Client: What is the target, and where is its site?

Consultant: It is a helix-turn-helix domain-containing protein from Paracoccaceae, possibly just one domain of it. The site spans several helices and adjoining loops in the first half of the chain.

Client: Here is the target sequence: MGRDKRNEKLSGFVPLLFRTTDAPAWVALNVYAKALFPMMKKRAGPHGSQNGKFSLSVREAAEYLGCSKDTATRAMHELQAKGFAFPVRVGALGAQGLGNASEWRVTDTATPDRKPATCEFLQWQPGQEYPVKRGKRPPKKTKPCPTR

And the starting 72-residue minibinder: QDLEAEFRALLASGGDYDAIYDLAERRMIEAIRKANARGGDDDDDEKDDEIEKIMMEVFDVFSRIYEELDNS

This is the structural model for those sequences.
Amino acid sequence: MGRDKRNEKLSGFVPLLFRTTDAPAWVALNVYAKALFPMMKKRAGPHGSQNGKFSLSVREAAEYLGCSKDTATRAMHELQAKGFAFPVRVGALGAQGLGNASEWRVTDTATPDRKPATCEFLQWQPGQEYPVKRGKRPPKKTKPCPTR
Amino acid sequence: QDLEAEFRALLASGGDYDAIYDLAERRMIEAIRKANARGGDDDDDEKDDEIEKIMMEVFDVFSRIYEELDNS
Repeated sequence: MGRDKRNEKLSGFVPLLFRTTDAPAWVALNVYAKALFPMMKKRAGPHGSQNGKFSLSVREAAEYLGCSKDTATRAMHELQAKGFAFPVRVGALGAQGLGNASEWRVTDTATPDRKPATCEFLQWQPGQEYPVKRGKRPPKKTKPCPTR
Repeated sequence: QDLEAEFRALLASGGDYDAIYDLAERRMIEAIRKANARGGDDDDDEKDDEIEKIMMEVFDVFSRIYEELDNS
């Protein structure tokens, strides 16, 4: 019987370290982005085993956060702009580009192919945003103005 | 409130790391939803600061517990 029980309790996720939460980029995130990042780390799997391979849709994020899809989209954009997460291209493996923009990597965690954490958020400064990949959905023709 | 006691009680009851992560997520989401239910103004900076304070407590407790489990 294997008795490495500590690995079972640690089978979850790479921790969210103080270094990350003290970074100016983290402080500048809106609260929905701050709440979404741990969800992404959870999907990145134990020791980042799914980092760069896990998917997360706007709908899933909105349901998770208990917020609108617009709010979830802004949170996902914030995480990209401040260097916490980026969509990963499936590239040559897919050959047809299938599913490329929906897979993610978190930057505070290594990827399974032995690349170390890139931590772009540590170099972020106000006014120096990282590229944001946006979904190209057909816009609704009209939406009500907030009249209150 | 006494977030650390909740996390450690979950561990003592046989919870694993996934369970602790789920509790941390739940507390963060509860803080967002509770703050949103209190006021009608979603752009209230005081509300966002309150949410962030709770989230930072959750992250702080979670990180300490994780390091204790990882260091053994």

Consultant: All structures and binding effects here are computed, and only experiments could confirm them. Each step is compared with the parent, the best design so far.

Client: What happens with Y17I and R33T?

Consultant: The pair ranks lower. The binder's Tyr17 packs against the target's Leu10 and Phe13 and shares a backbone hydrogen bond with Lys9, while Arg33 only skims the surface. The variant has no reliable pose, and neither mutation can be singled out.

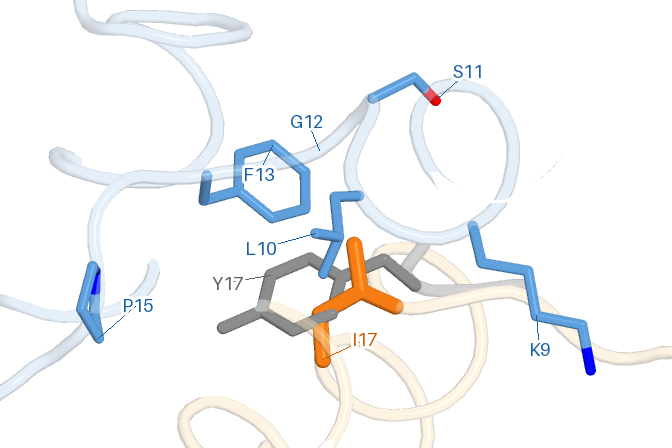
Y17I laid onto the parent's pose near the target's Lys9, Leu10 and Phe13, with the old side chain gray, the new orange and target residues blue. Throughout, dashed lines are the polar contacts of just the one model drawn; the text follows the consensus of the predictions, so the two can differ.

Client: And D70K?

Consultant: It comes out ahead in the prediction and becomes the parent. Asp70 makes a backbone hydrogen bond to the target's Arg6 and rests on Leu10, whereas Lys70 merely brushes Leu10. These contacts don't explain the gain.

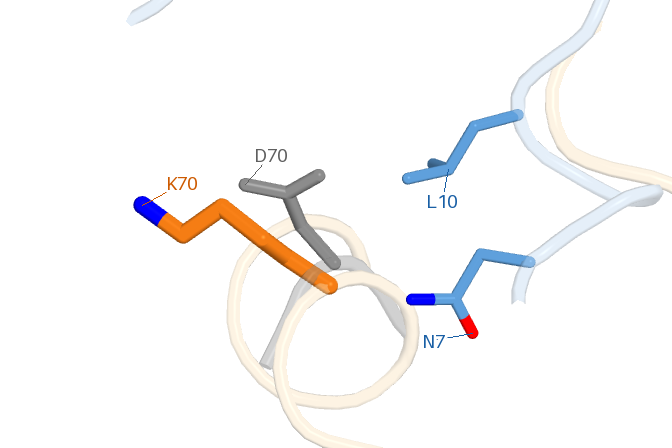
D70K near the target's Asn7 and Leu10, with the old binder laid onto the new pose.

Client: What about D16V with I29V?

Consultant: Predicted affinity decreases. In the parent, Asp16 grazes the target's Lys9 and Ile29 leans on Tyr64. The shorter Val29 might lose that support, but the variant's placement is too uncertain to tell.

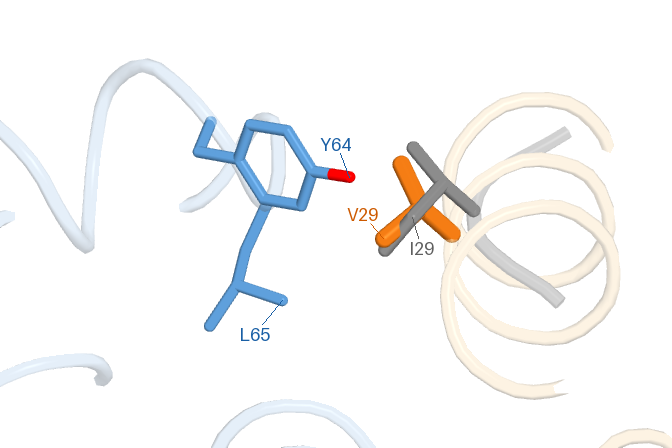
I29V beside the target's Tyr64 and Leu65.

Client: How do E52K and F59S fare?

Consultant: They are predicted to be severely damaging, and no dependable pose emerges. Glu52 forms a salt bridge with the target's Lys34, which another lysine would probably repel. Phe59 nestles against the target's Leu16, Thr21, Trp26 and Pro38, a largely nonpolar patch that little serine could hardly fill.

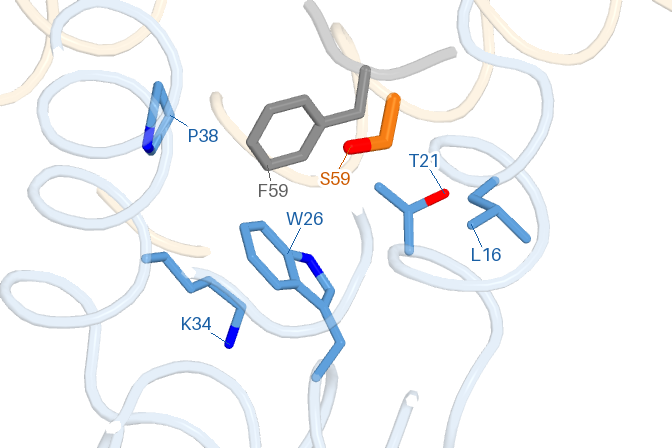
F59S among the target's Leu16, Thr21, Trp26, Lys34 and Pro38.

Client: And D16F alone?

Consultant: It ranks lower. Phe16 gains packing on the target's Leu10, Phe13 and Val14, but the binder's Tyr21, Arg33 and Asn36 lose hydrogen bonds. The local gain seems to cost a better fit elsewhere.

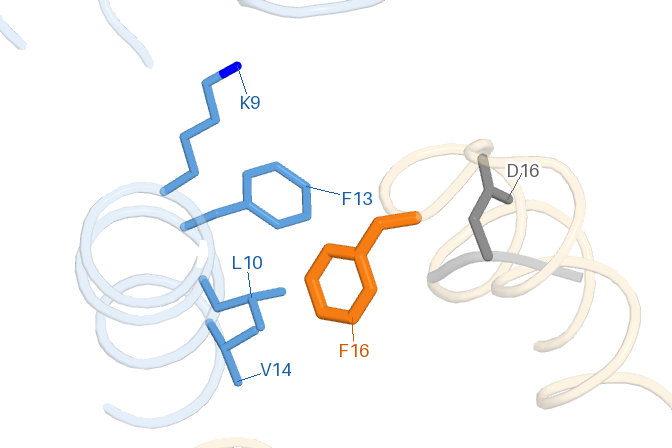
D16F near the target's Lys9, Leu10, Phe13 and Val14.

Client: What do D16E, Y21F, L69I and K70R do together?

Consultant: They come out behind in the prediction. Phe21 stays on the target's Phe13 but trades Pro38 for Lys41, losing Tyr21's hydrogen bond to the Pro38 backbone. The missing hydroxyl may matter, though binder positions 16, 69 and 70 also lose their faint contacts.

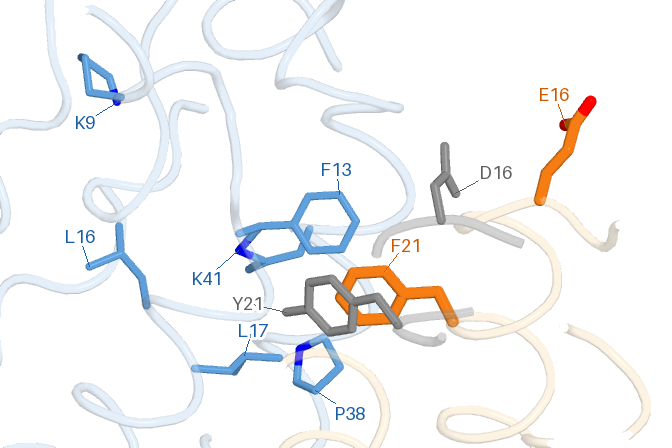
Y21F and D16E with the target's Lys9, Phe13, Pro38 and Lys41.

Client: How about D22N and D48A?

Consultant: Predicted affinity increases, making this the new parent. Asn22 replaces a salt bridge to the target's Lys42 with a hydrogen bond, and Ala48 retreats from Val31. Removing an acid beside that nonpolar valine may help, but the two effects can't be separated.

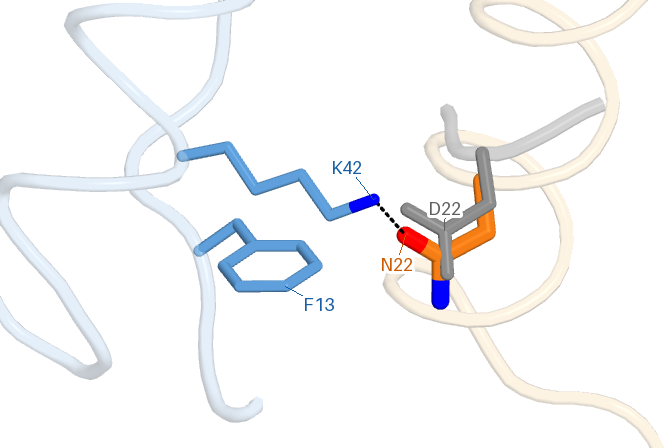
D22N near the target's Phe13 and Lys42.

Client: What does F59L do?

Consultant: It is predicted to destabilize the complex greatly, leaving no trustworthy pose. Leucine is hydrophobic too, so the patch around the target's Trp26 and Pro38 apparently needs the size or flat shape of the Phe59 ring.

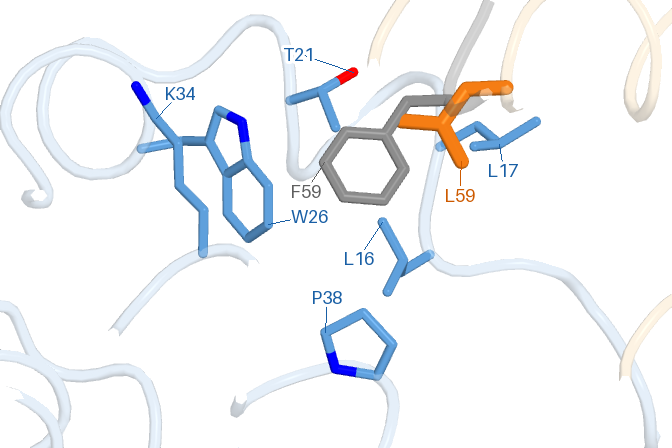
F59L facing the target's Leu16, Thr21, Trp26 and Pro38.

Client: And D18E?

Consultant: This variant ranks lower. Asp18 lies against the target's Gly12 and Phe13, hydrogen bonding to the Phe13 backbone. Glu18 still touches Phe13 but makes a backbone hydrogen bond to Ser11 instead, and the binder's Arg33 and Asn36 lose hydrogen bonds. The longer side chain may unsettle the fit.

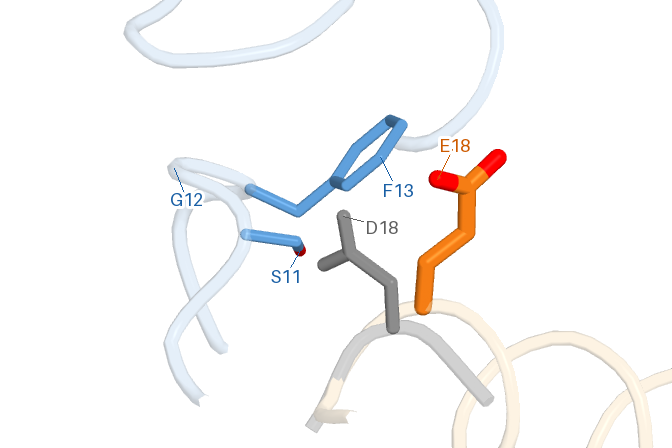
D18E beside the target's Ser11, Gly12 and Phe13.

Client: What about K47T?

Consultant: Predicted affinity decreases sharply, and the pose becomes uncertain. Lys47 hardly reaches the target's Tyr32, so contacts don't account for this. Threonine may suit the binder's third helix poorly, but that is conjecture.

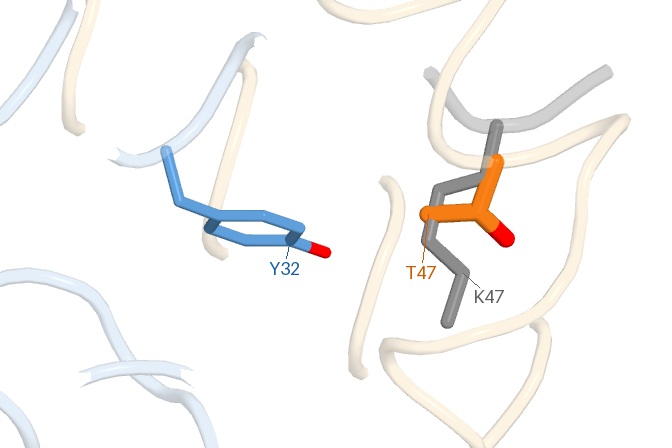
K47T near the target's Tyr32.

Client: How do Y21K and F59T turn out?

Consultant: They come out far behind in the prediction, without a credible pose. Both remove rings that sit against the target's Pro38, and Lys21 would add positive charge near the target's lysines. The result fits a need for Phe59 without isolating it.

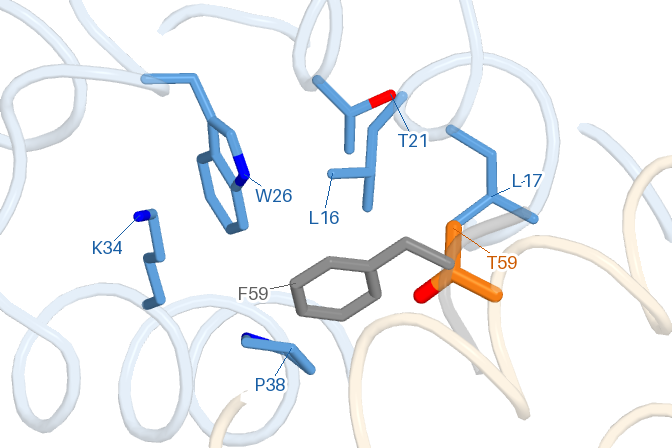
F59T among the target's Leu16, Thr21, Trp26 and Pro38.

Client: And R33A, D60E and K70F?

Consultant: The combination is predicted to be damaging. Ala33 cannot make Arg33's hydrogen bonds to the backbone of the target's Glu63 and Tyr64, while Glu60 and Phe70 lose touch with Phe18 and Leu10, respectively. The binder also shifts, giving up backbone bonds at the target's Lys9 and Phe13.

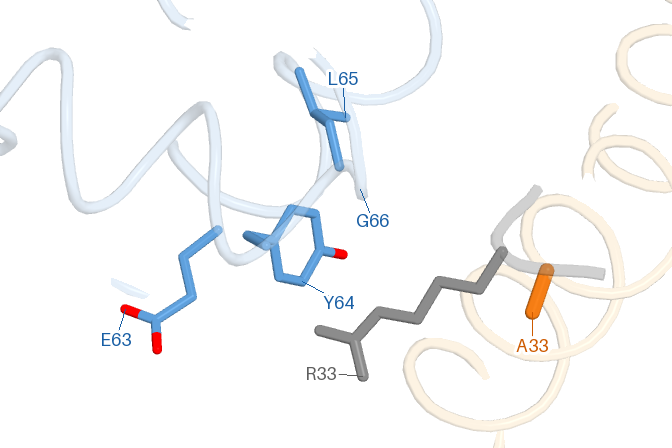
R33A opposite the target's Glu63, Tyr64, Leu65 and Gly66.

Client: What happens with R33H, M55L and S63L?

Consultant: They are predicted to stabilize the complex and are carried forward. Ser63 touches only the target's Phe18, whereas Leu63 also covers Leu16, Leu17 and Thr21. His33 retains the bond to the target's Tyr64 backbone, and Leu55 keeps Val31 but leaves Lys34 and Ala35. Burying more nonpolar surface with Leu63 is a plausible but unproven cause.

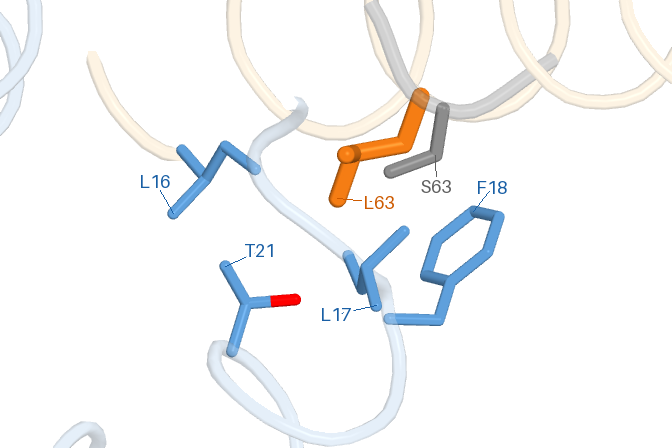
S63L against the target's Leu16, Leu17, Phe18 and Thr21.

Client: What about N22D, I32V, H33K and D42P?

Consultant: The set ranks far lower. The parent's Asp42 hydrogen bonds to the target's Ser68 and Thr71, and Pro42 swaps those bonds for a backbone bond to Tyr32. Lys33 loses the bond to the target's Tyr64, Val32 moves from Leu65 to Tyr32, and Asp22 regains its Lys42 salt bridge. Losing Asp42's network is a likely contributor.

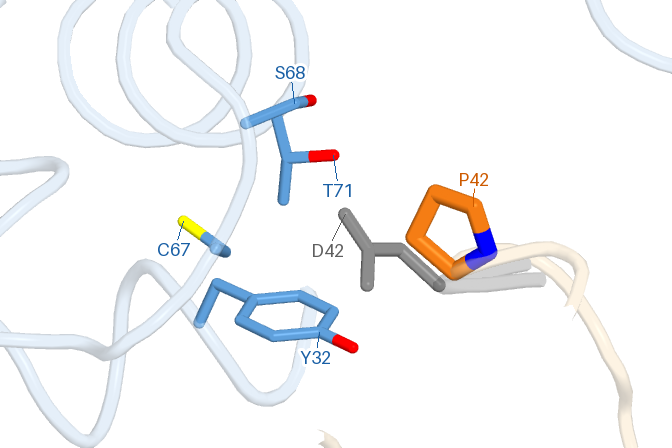
D42P beside the target's Tyr32, Cys67, Ser68 and Thr71.

Client: And F59Q, F62V and R64H?

Consultant: Predicted affinity decreases steeply. Polar Gln59 keeps the target's Leu16 but abandons Trp26 and Pro38, again suggesting that the ring matters. Val62 picks up the target's Phe13 and His64 makes no lasting contact, while the binder's Asp18 and Glu25 lose hydrogen bonds.

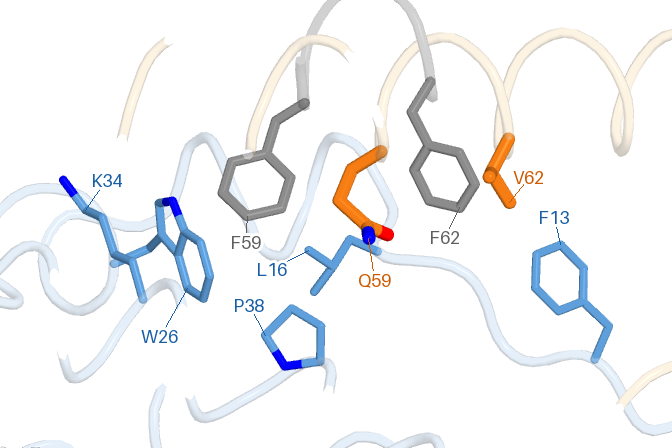
F59Q and F62V with the target's Phe13, Leu16, Trp26 and Pro38.

Client: How do D2A, Y17M, I32V and M56D fare?

Consultant: Together they are predicted to be advantageous, and all are kept. Met17 preserves the backbone bond to the target's Lys9 and the packing on Leu10 and Phe13, though it lets go of Pro15 and Leu16. Val32 turns from the target's Leu65 to Tyr32, while the binder's Ile29 and Asn36 gain contacts with Leu65. Positions 2 and 56 have no stable target contact before or after. No single mutation can take the credit.

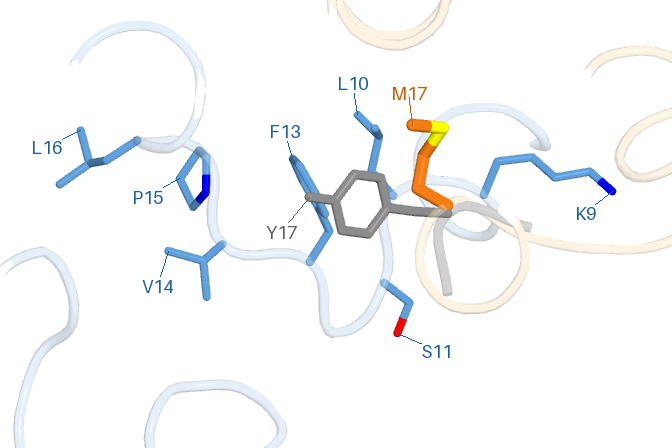
Y17M along the target's Lys9, Leu10, Phe13, Pro15 and Leu16.

Client: Which design is best overall?

Consultant: That one, which ranks far higher than the start and has a confidently predicted interface. It carries D2A, Y17M, D22N, I32V, R33H, D48A, M55L, M56D, S63L and D70K.

Its sequence is: QALEAEFRALLASGGDMDAIYNLAERRMIEAVHKANARGGDDDDDEKADEIEKILDEVFDVFLRIYEELKNS

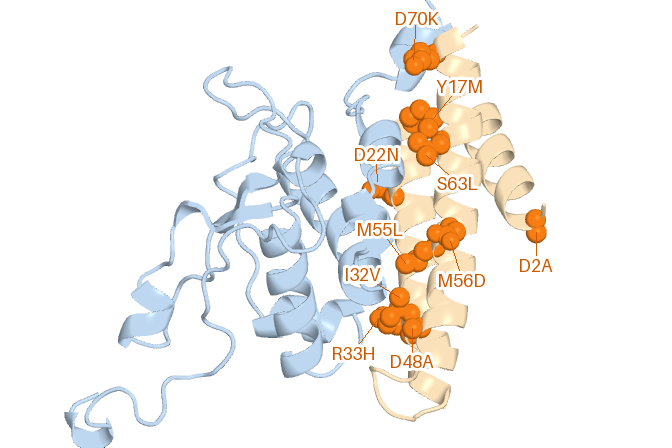
The final complex, with the target pale blue, the binder pale orange and side chains differing from the start as orange spheres.

Client: So what does this target want from a binder?

Consultant: The predictions favor a hydrophobic center ringed by polar contacts. The clearest preference is Phe59 against the target's Thr21, Trp26 and Pro38, since even leucine ranks far lower. Leu63 against the target's Leu17 and Phe18, and methionine or tyrosine at binder position 17 against Leu10 and Phe13, extend the packing.

Around these, the favored binder has a short Asp18 by the target's Gly12, Tyr21 bonding to the Pro38 backbone, a hydrogen bond donor at position 33 for the Tyr64 backbone, and Asp42 for Ser68 and Thr71. Its Glu25 and Glu52 pair with the target's Lys42 and Lys34. Much of that evidence comes from combined mutations.

The predictions argue against smaller or polar residues at binder position 59, phenylalanine at 16, glutamate at 18 and threonine at 47, and prefer lysine to aspartate at 70. They also caution against adding local contacts at the expense of hydrogen bonds elsewhere.